# Redesigning a nanobody against a Thermosipho TetR-family regulator

The target is a putative TetR-family transcriptional regulator from Thermosipho.

Target sequence: MTKKEKIIKYALKEFAEKGFLAASTNTISKASKVSKGAIFYHFKNKENLYIECFKKIQGEYEKEFLKFYSKNTHLDFFEFLIKWSYKKIEIAKEKPEYLQFFKTVESIPESLKEKIFKLNQEIYSKYIPYFSEKFEKLELKENMDRNFSFKITFEILEYFSKKYYYEFESNLEKIMEEIEKVINIIKFGILK

Starting nanobody, numbered sequentially rather than by an antibody scheme: QVQLQESGGGLEQAGDSLRLSCAASGLIFSISDMGWFRQAPGKEREFVAYIRGIDGSTYYTNSVKGRFTISRDNAKNTVYLQMNSLKPEDTAVYYCARISWFRFIFPFASYIYWGQGTQVTVSS

Computed backbone of the complex, before any changes:
């Protein structure tokens, strides 16, 4: 593990626990056993360090998604959504600090929010085709607008995913059962 | 089919007030996150104000705090930017934005739908 990777590991935990403003580079330095000078050399400031923590978590989700996708190309759109939901629950159980970290985005400085926002749009553009390509194979009910059905599916799922990200200390299995029921309602509402 | 129509821009004097409106179309407006961005000549588009759909929480860039207020009317599918105590540095094209989050795909995937923009000019 490189010094840079070690710094990110402990910085991620500190940001997740304390939030951006209260997080301490002194605490990160002590926990990582890397000097403050080396932290500054690699990252320049706390904002860049936060961005690198964000990118690390995002990169791990991307890696897990691509692995998941390669094993599940045969699933239809709705089966794929349900199984990916279970995989995300698995990640949340193994790395609870990742969801805690994402909750801190609400309280970061606005200039940092703009950078995170740009990164979020890049991720959307890169991965939405994996879902839309499966959606295009669906046979929909007569008179169903295909583009609208795709968009509304994810808007509905976004509403319920909030419980997942902001209330994850609750029973994750109950949240997943609710999301699975929602996915099935959408499926039977739009499929032929 | 998300459509955003801004209105209310114009020429104002320093110290004046102005209210921008953005009519949004599409389902689930009441839970959509909405915002205002602006772009001054020769500069990148910058964040001004943001309102969350679910809980109504608001966020502002520092240069407009205490002067600008974002609000929404879910019955009219409209978001507003009340701009008080205008300054010449507020001169810009103001863009309404609808932020669609796709947290189901990844924790922070999102897409922004942009309006056409409305010009606000503040003379000294």
């Amino acid at each position: 593990m490189t010094k840079k990777e070690k710094i990110i590991k402990y910085a991620l935990k500190e940001f997740a626990e304390k939030g951006f403003l209260a997080a301490s580079t002194n605490t990160i330095s002590k926990a990582s056993k890397v000097s403050k000078g080396a932290i500054f050399y690699h990252f320049k400031n706390k904002e860049n360090l936060y961005i690198e923590c964000f990118k690390k978590i995002q990169g791990e989700y991307e890696k897990e998604f691509l692995k998941f996708y390669s094993k599940n190309t045969h699933l239809d759109f709705f089966e794929f959504l349900i199984k990916w939901s279970y995989k995300k629950i698995e990640i949340a159980k193994e790395k609870p600090e990742y969801l805690q970290f994402f909750k801190t985005v609400e309280s970061i400085p606005e200039s940092l929010k703009e950078k995170i926002f740009k990164l979020n749009q890049e991720i959307y553009s890169k991965y939405i085709p994996y879902f839309s390509e499966k959606f295009e194979k669906l046979e929909l009910k007569e008179n169903m607008d295909r583009n609208f059905s795709f968009k509304i599916t994810f808007e509905i799922l976004e509403y319920f995913s909030k419980k997942y990200y902001y209330e994850f200390e609750s029973n994750l299995e109950k949240i997943m059962e609710e999301i699975e029921k929602v996915i099935n309602i959408i499926k039977f509402g739009i499929l032929k | 089919q998300v459509q955003l129509q801004e209105s209310g821009g114009g020429l104002e004097q320093a110290g004046d007030s102005l209210r921008l409106s953005c009519a949004a179309s599409g389902l689930i407006f009441s839970i959509s996150d909405m915002g205002w961005f602006r772009q001054a000549p020769g500069k990148e588009r910058e964040f001004v104000a943001y309102i969350r759909g679910i809980d109504g929480s608001t966020y502002y860039t520092n240069s407009v705090k205490g002067r600008f207020t974002i609000s929404r009317d879910n019955a009219k599918n409209t978001v507003y930017l009340q701009m008080n105590s205008l300054k010449p540095e507020d001169t810009a094209v103001y863009y309404c934005a609808r932020i669609s989050w796709f947290r189901f795909i990844f924790p922070f995937a999102s897409y922004i739908y942009w309006g056409q923009g409305t010009q606000v000019t503040v003379s000294s």

Every structure and binding outcome here is computed, not measured.

1. If Y113→F is introduced into the binder's CDR3, the predicted verdict is little change in binding. The tyrosine has no steady partner, while phenylalanine, lacking the hydroxyl, rests against target K151. Contacts elsewhere come and go, with no evident net benefit. The starting design remains the current lead.

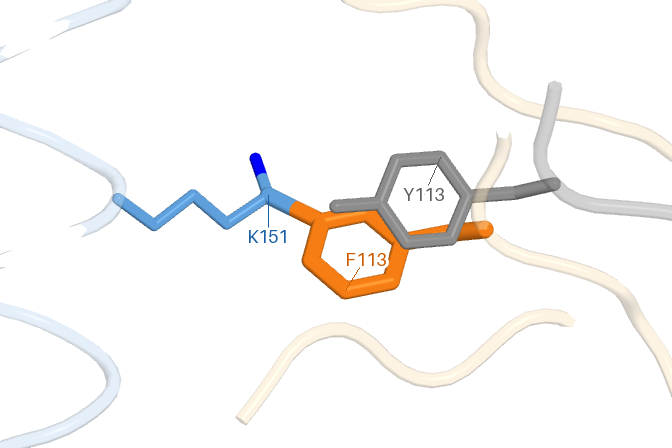
Y113→F beside target K151, with the old side chain gray, the new one orange and target residues blue. Only one of the repeated predictions is pictured each time, with dashes for its possible hydrogen bonds; a bond that most other predictions lack is treated as absent in the text.

2. When S110→Q is introduced in CDR3, the modelled complex is tighter. Serine makes only a backbone-to-backbone hydrogen bond with target N120. Glutamine keeps it, adds another hydrogen bond to N120, and lies against both that residue and target F117. Its longer reach and terminal amide probably account for the gain. This design becomes the current lead.

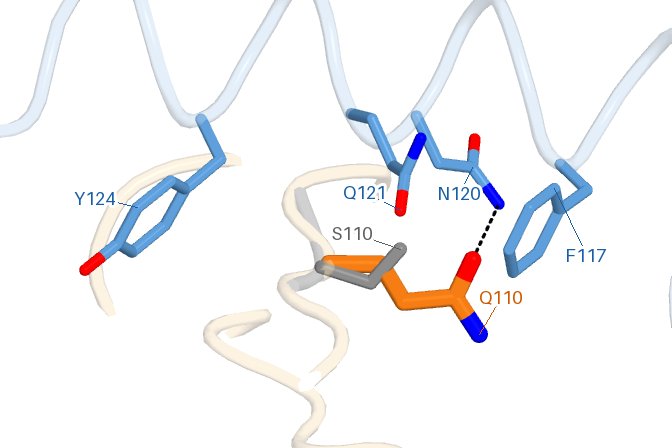
S110→Q with target F117, N120, Q121 and Y124.

3. The binder is altered by F108→W in CDR3, and its predicted grip loosens. Phenylalanine sits among target F54, F102 and I123. Tryptophan keeps these neighbours and also reaches target I57, Q58, Y61 and N120. Touching more residues need not mean fitting better, and the larger ring may crowd the site.

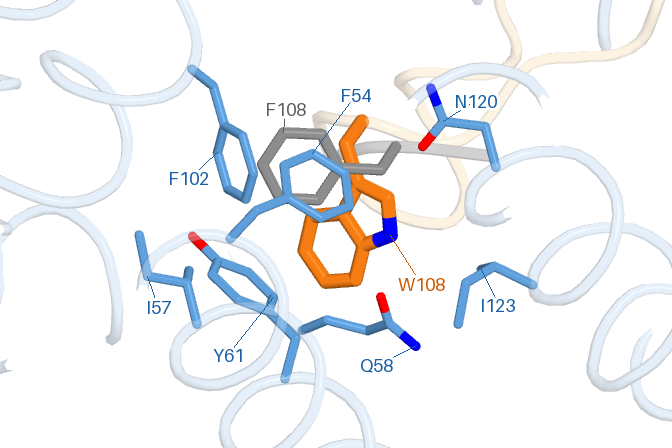
F108→W with target F54, I57, Q58, Y61, F102, N120 and I123.

4. Given L27→N in CDR1, the binder is expected to bind worse. Leucine leans on target F148, whereas the polar asparagine finds no lasting contact. Losing this hydrophobic patch is a plausible cause, although a hydrogen bond from binder Q110 to target N120 also disappears.

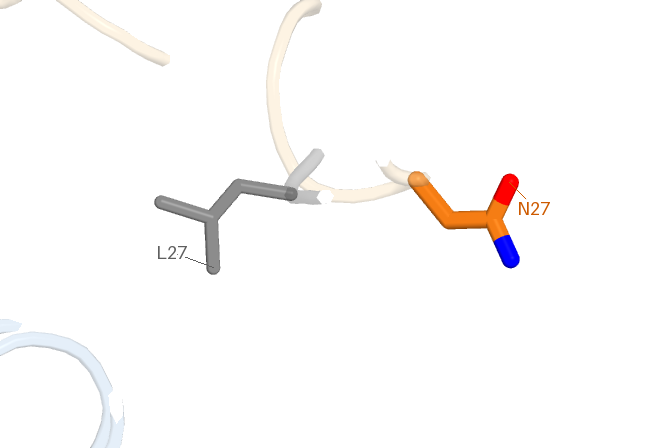
L27→N, with the old binder laid onto the new pose and no target residue close enough to draw.

5. If F104→Y is introduced in CDR3, the prediction is impaired binding. Phenylalanine nestles among target L81, S85, L157 and I183. Tyrosine adds hydrogen bonds to target S85 and the L81 backbone but loses I183. Burying a hydroxyl in these largely nonpolar surroundings may cost more than the new bonds repay.

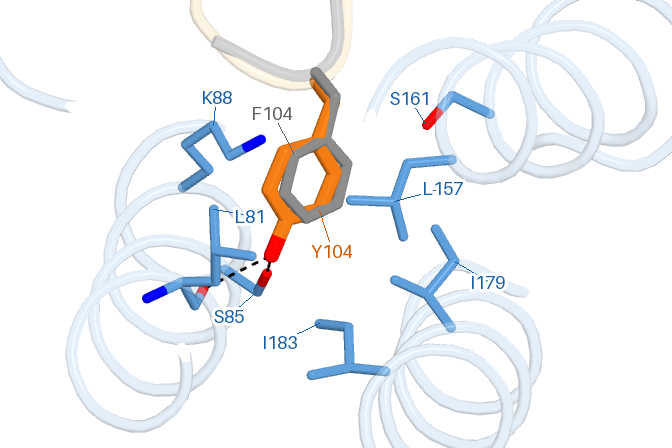
F104→Y among target residues including L81, S85, L157 and I183.

6. When I112→Y is introduced in CDR3, the computed complex is weaker. Both side chains touch target F117 and Q121, so the immediate partners do not explain the decline. Elsewhere some contacts form, while binder I31, F37 and A109 lose touch with target Y159, F117 and Y124, respectively.

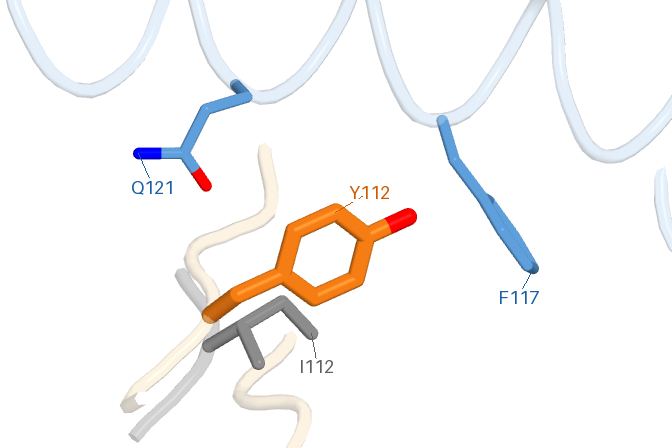
I112→Y with target F117 and Q121.

7. The binder is altered by P107→F in CDR3, and its predicted grip is greatly loosened. Proline fits against target Y61 and F102. The new design cannot be placed reliably on the target, so its contacts are unknown. Proline restricts the backbone and may hold the loop in shape, and a bulky phenylalanine might also simply lack room.

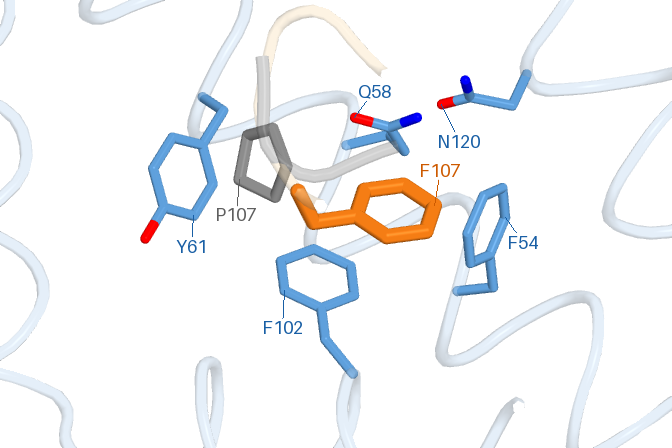
P107→F with target F54, Q58, Y61, F102 and N120.

8. Given G26→A in CDR1, the binder is expected to bind about as before. Neither residue makes steady contact with the target, so the added methyl group has little to offer. Binder I112 loses its contact with target F117 at no apparent cost. The replacement is not kept.

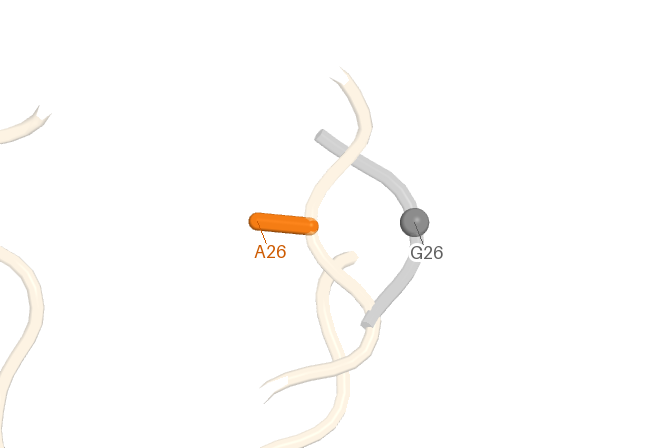
G26→A, with the old binder overlaid on the new pose and no target residue near enough to show.

9. If S100→H is introduced in CDR3, the computed verdict is poorer binding. Serine only grazes target E155, while histidine presses against it, though without forming a salt bridge. Binder A109 also leaves target Y124. The ring may nudge the loop out of place, but the contacts do not settle the cause.

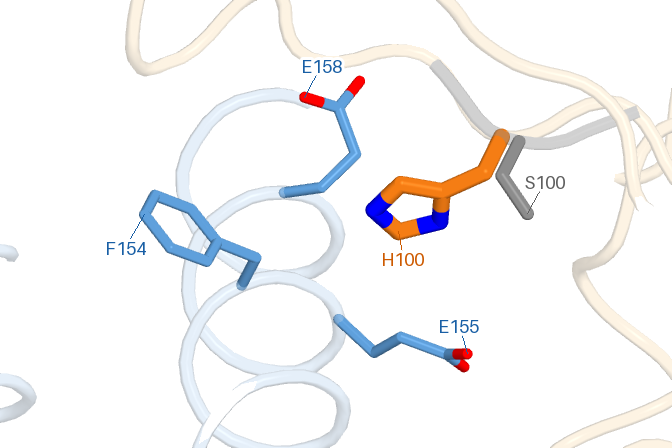
S100→H with target F154, E155 and E158.

10. When Y113→N is introduced in CDR3, the modelled complex is weaker. Neither residue holds a steady target contact, so the interface offers no direct explanation. Since phenylalanine is tolerated here in design 1, an aromatic ring may help support the binder's own loop.

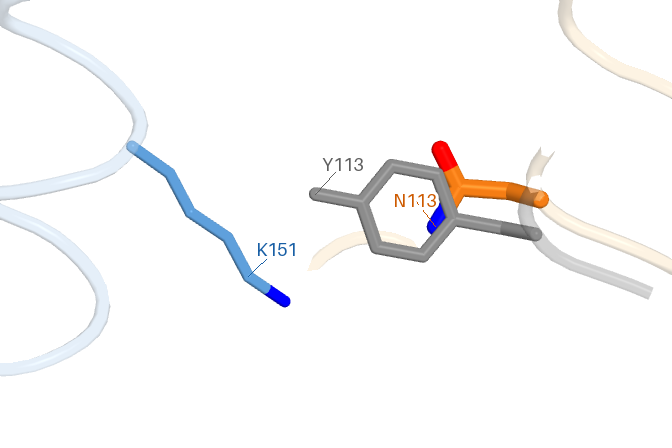
Y113→N with target K151.

11. The binder is altered by R98→Q at the base of CDR3, and its predicted hold slackens. Arginine forms a salt bridge with target E155, whereas the shorter, neutral glutamine has no steady partner. No other contact changes, which points to the lost charge pair. The current lead still carries only S110→Q.

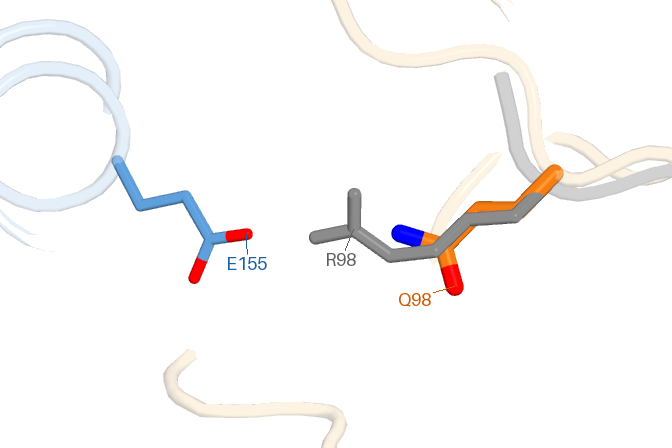
R98→Q with target E155.

12. Given F106→I in CDR3, the binder is expected to bind better. Phenylalanine contacts target Y61, F65, W84, I123 and Y127. Isoleucine gives up W84 and I123 but picks up target E62, and neighbouring binder I105 now reaches target Y127. The rigid ring may fit this aromatic-lined pocket less comfortably than an aliphatic chain. This design becomes the current lead.

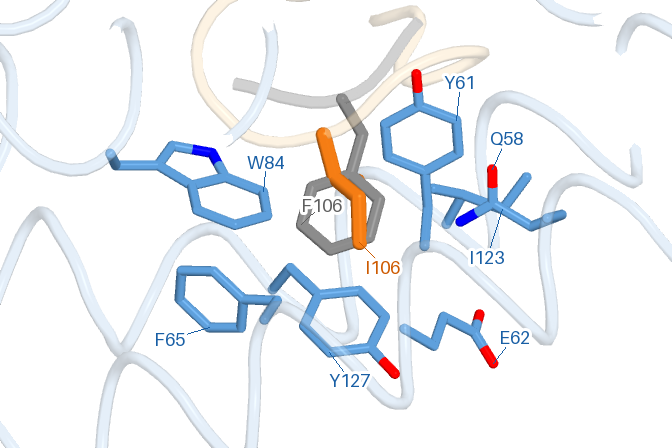
F106→I with target Q58, Y61, E62, F65, W84, I123 and Y127.

13. If I106→M is introduced at the same position, the prediction is improved binding. Methionine keeps isoleucine's partners, target Y61, E62, F65 and Y127, and recovers W84 and I123. Its flexible, unbranched chain plausibly offers the reach of phenylalanine while adapting better to the pocket, and sulfur generally sits well against aromatic rings. Methionine is carried forward in the current lead.

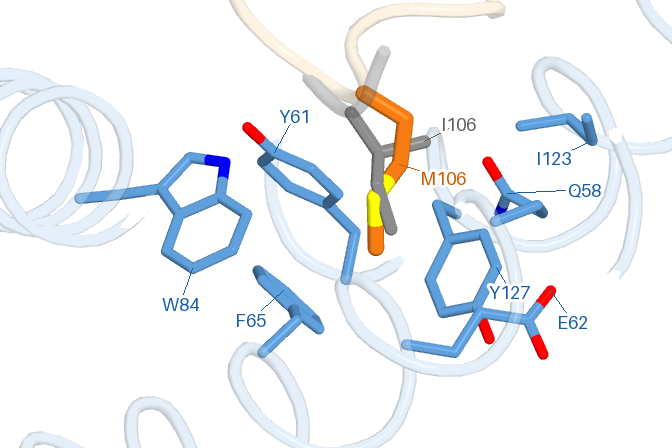
I106→M with target Q58, Y61, E62, F65, W84, I123 and Y127.

14. When R52→N is introduced in CDR2, the modelled complex is about as tight as before. A salt bridge to target E106 becomes a hydrogen bond to the same residue. Unlike the glutamine in design 11, asparagine keeps hold of the acidic partner, which may explain why the charge is dispensable. The current lead retains arginine.

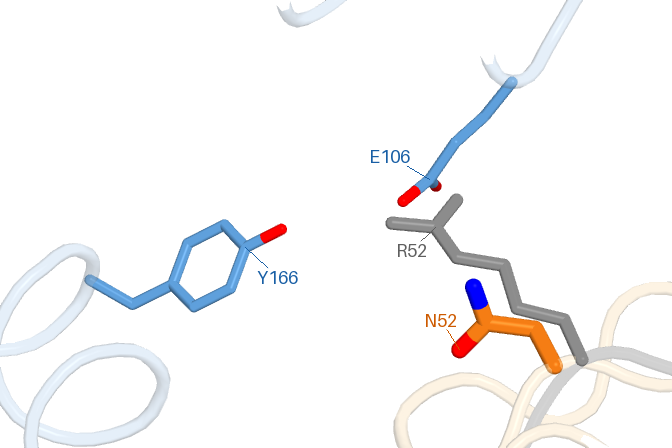
R52→N with target E106 and Y166.

15. The binder is altered by I112→F in CDR3, and its predicted grip tightens. Like isoleucine, phenylalanine touches target F117 and Q121. Elsewhere, binder Y50 meets target K113 and binder S100 hydrogen-bonds to target E155. A broader nonpolar face may suit the site. Tyrosine's decline in design 6 could then reflect its hydroxyl, but that design also differs at binder position 106, so the comparison is imperfect. This replacement is kept.

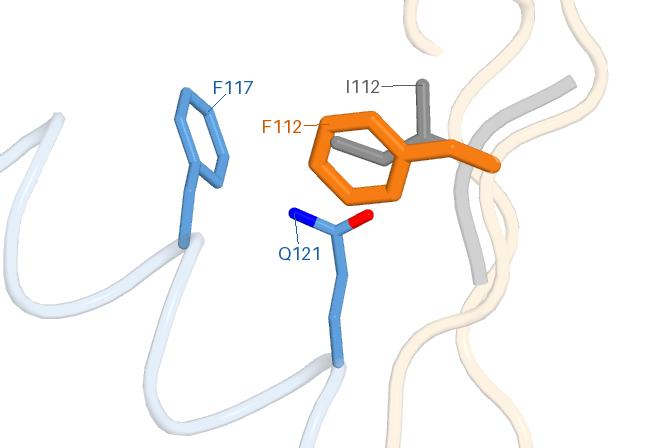
I112→F with target F117 and Q121.

The best design overall is design 15, which carries S110→Q + F106→M + I112→F. It is predicted to bind far better than the starting nanobody, and its interface is modelled with confidence.

Final sequence: QVQLQESGGGLEQAGDSLRLSCAASGLIFSISDMGWFRQAPGKEREFVAYIRGIDGSTYYTNSVKGRFTISRDNAKNTVYLQMNSLKPEDTAVYYCARISWFRFIMPFAQYFYWGQGTQVTVSS

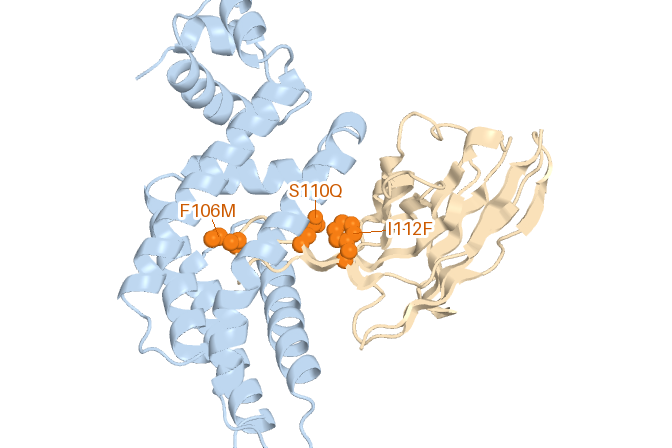
The whole final complex, with the target pale blue, the binder pale orange and side chains that differ from the start as orange spheres.

The predictions favor a binder whose CDR3 lays a hydrophobic stretch, W101 through F108, against the target's helices. Within that stretch, they prefer phenylalanine to tyrosine at 104, flexible methionine at 106, proline at 107, and phenylalanine to tryptophan at 108. Beyond it, they favor glutamine at binder 110 to hydrogen-bond with target N120, and phenylalanine at binder 112 against target F117 and Q121.

Around this core, the predictions favor keeping the binder's arginine at 98 for target E155, a small serine at 100, a nonpolar leucine at 27 and an aromatic ring at 113. Binder positions 26 and 52 tolerate the single replacement tried at each.

The changes to avoid are a bulky ring in place of the binder's proline, extra size at 100 or 108, loss of the charge at 98, and polar groups at the nonpolar positions 27, 104 and perhaps 112. Added contacts and hydrogen bonds alone are a poor guide: predicted binding appears to depend more on how well each side chain's shape and polarity match its site.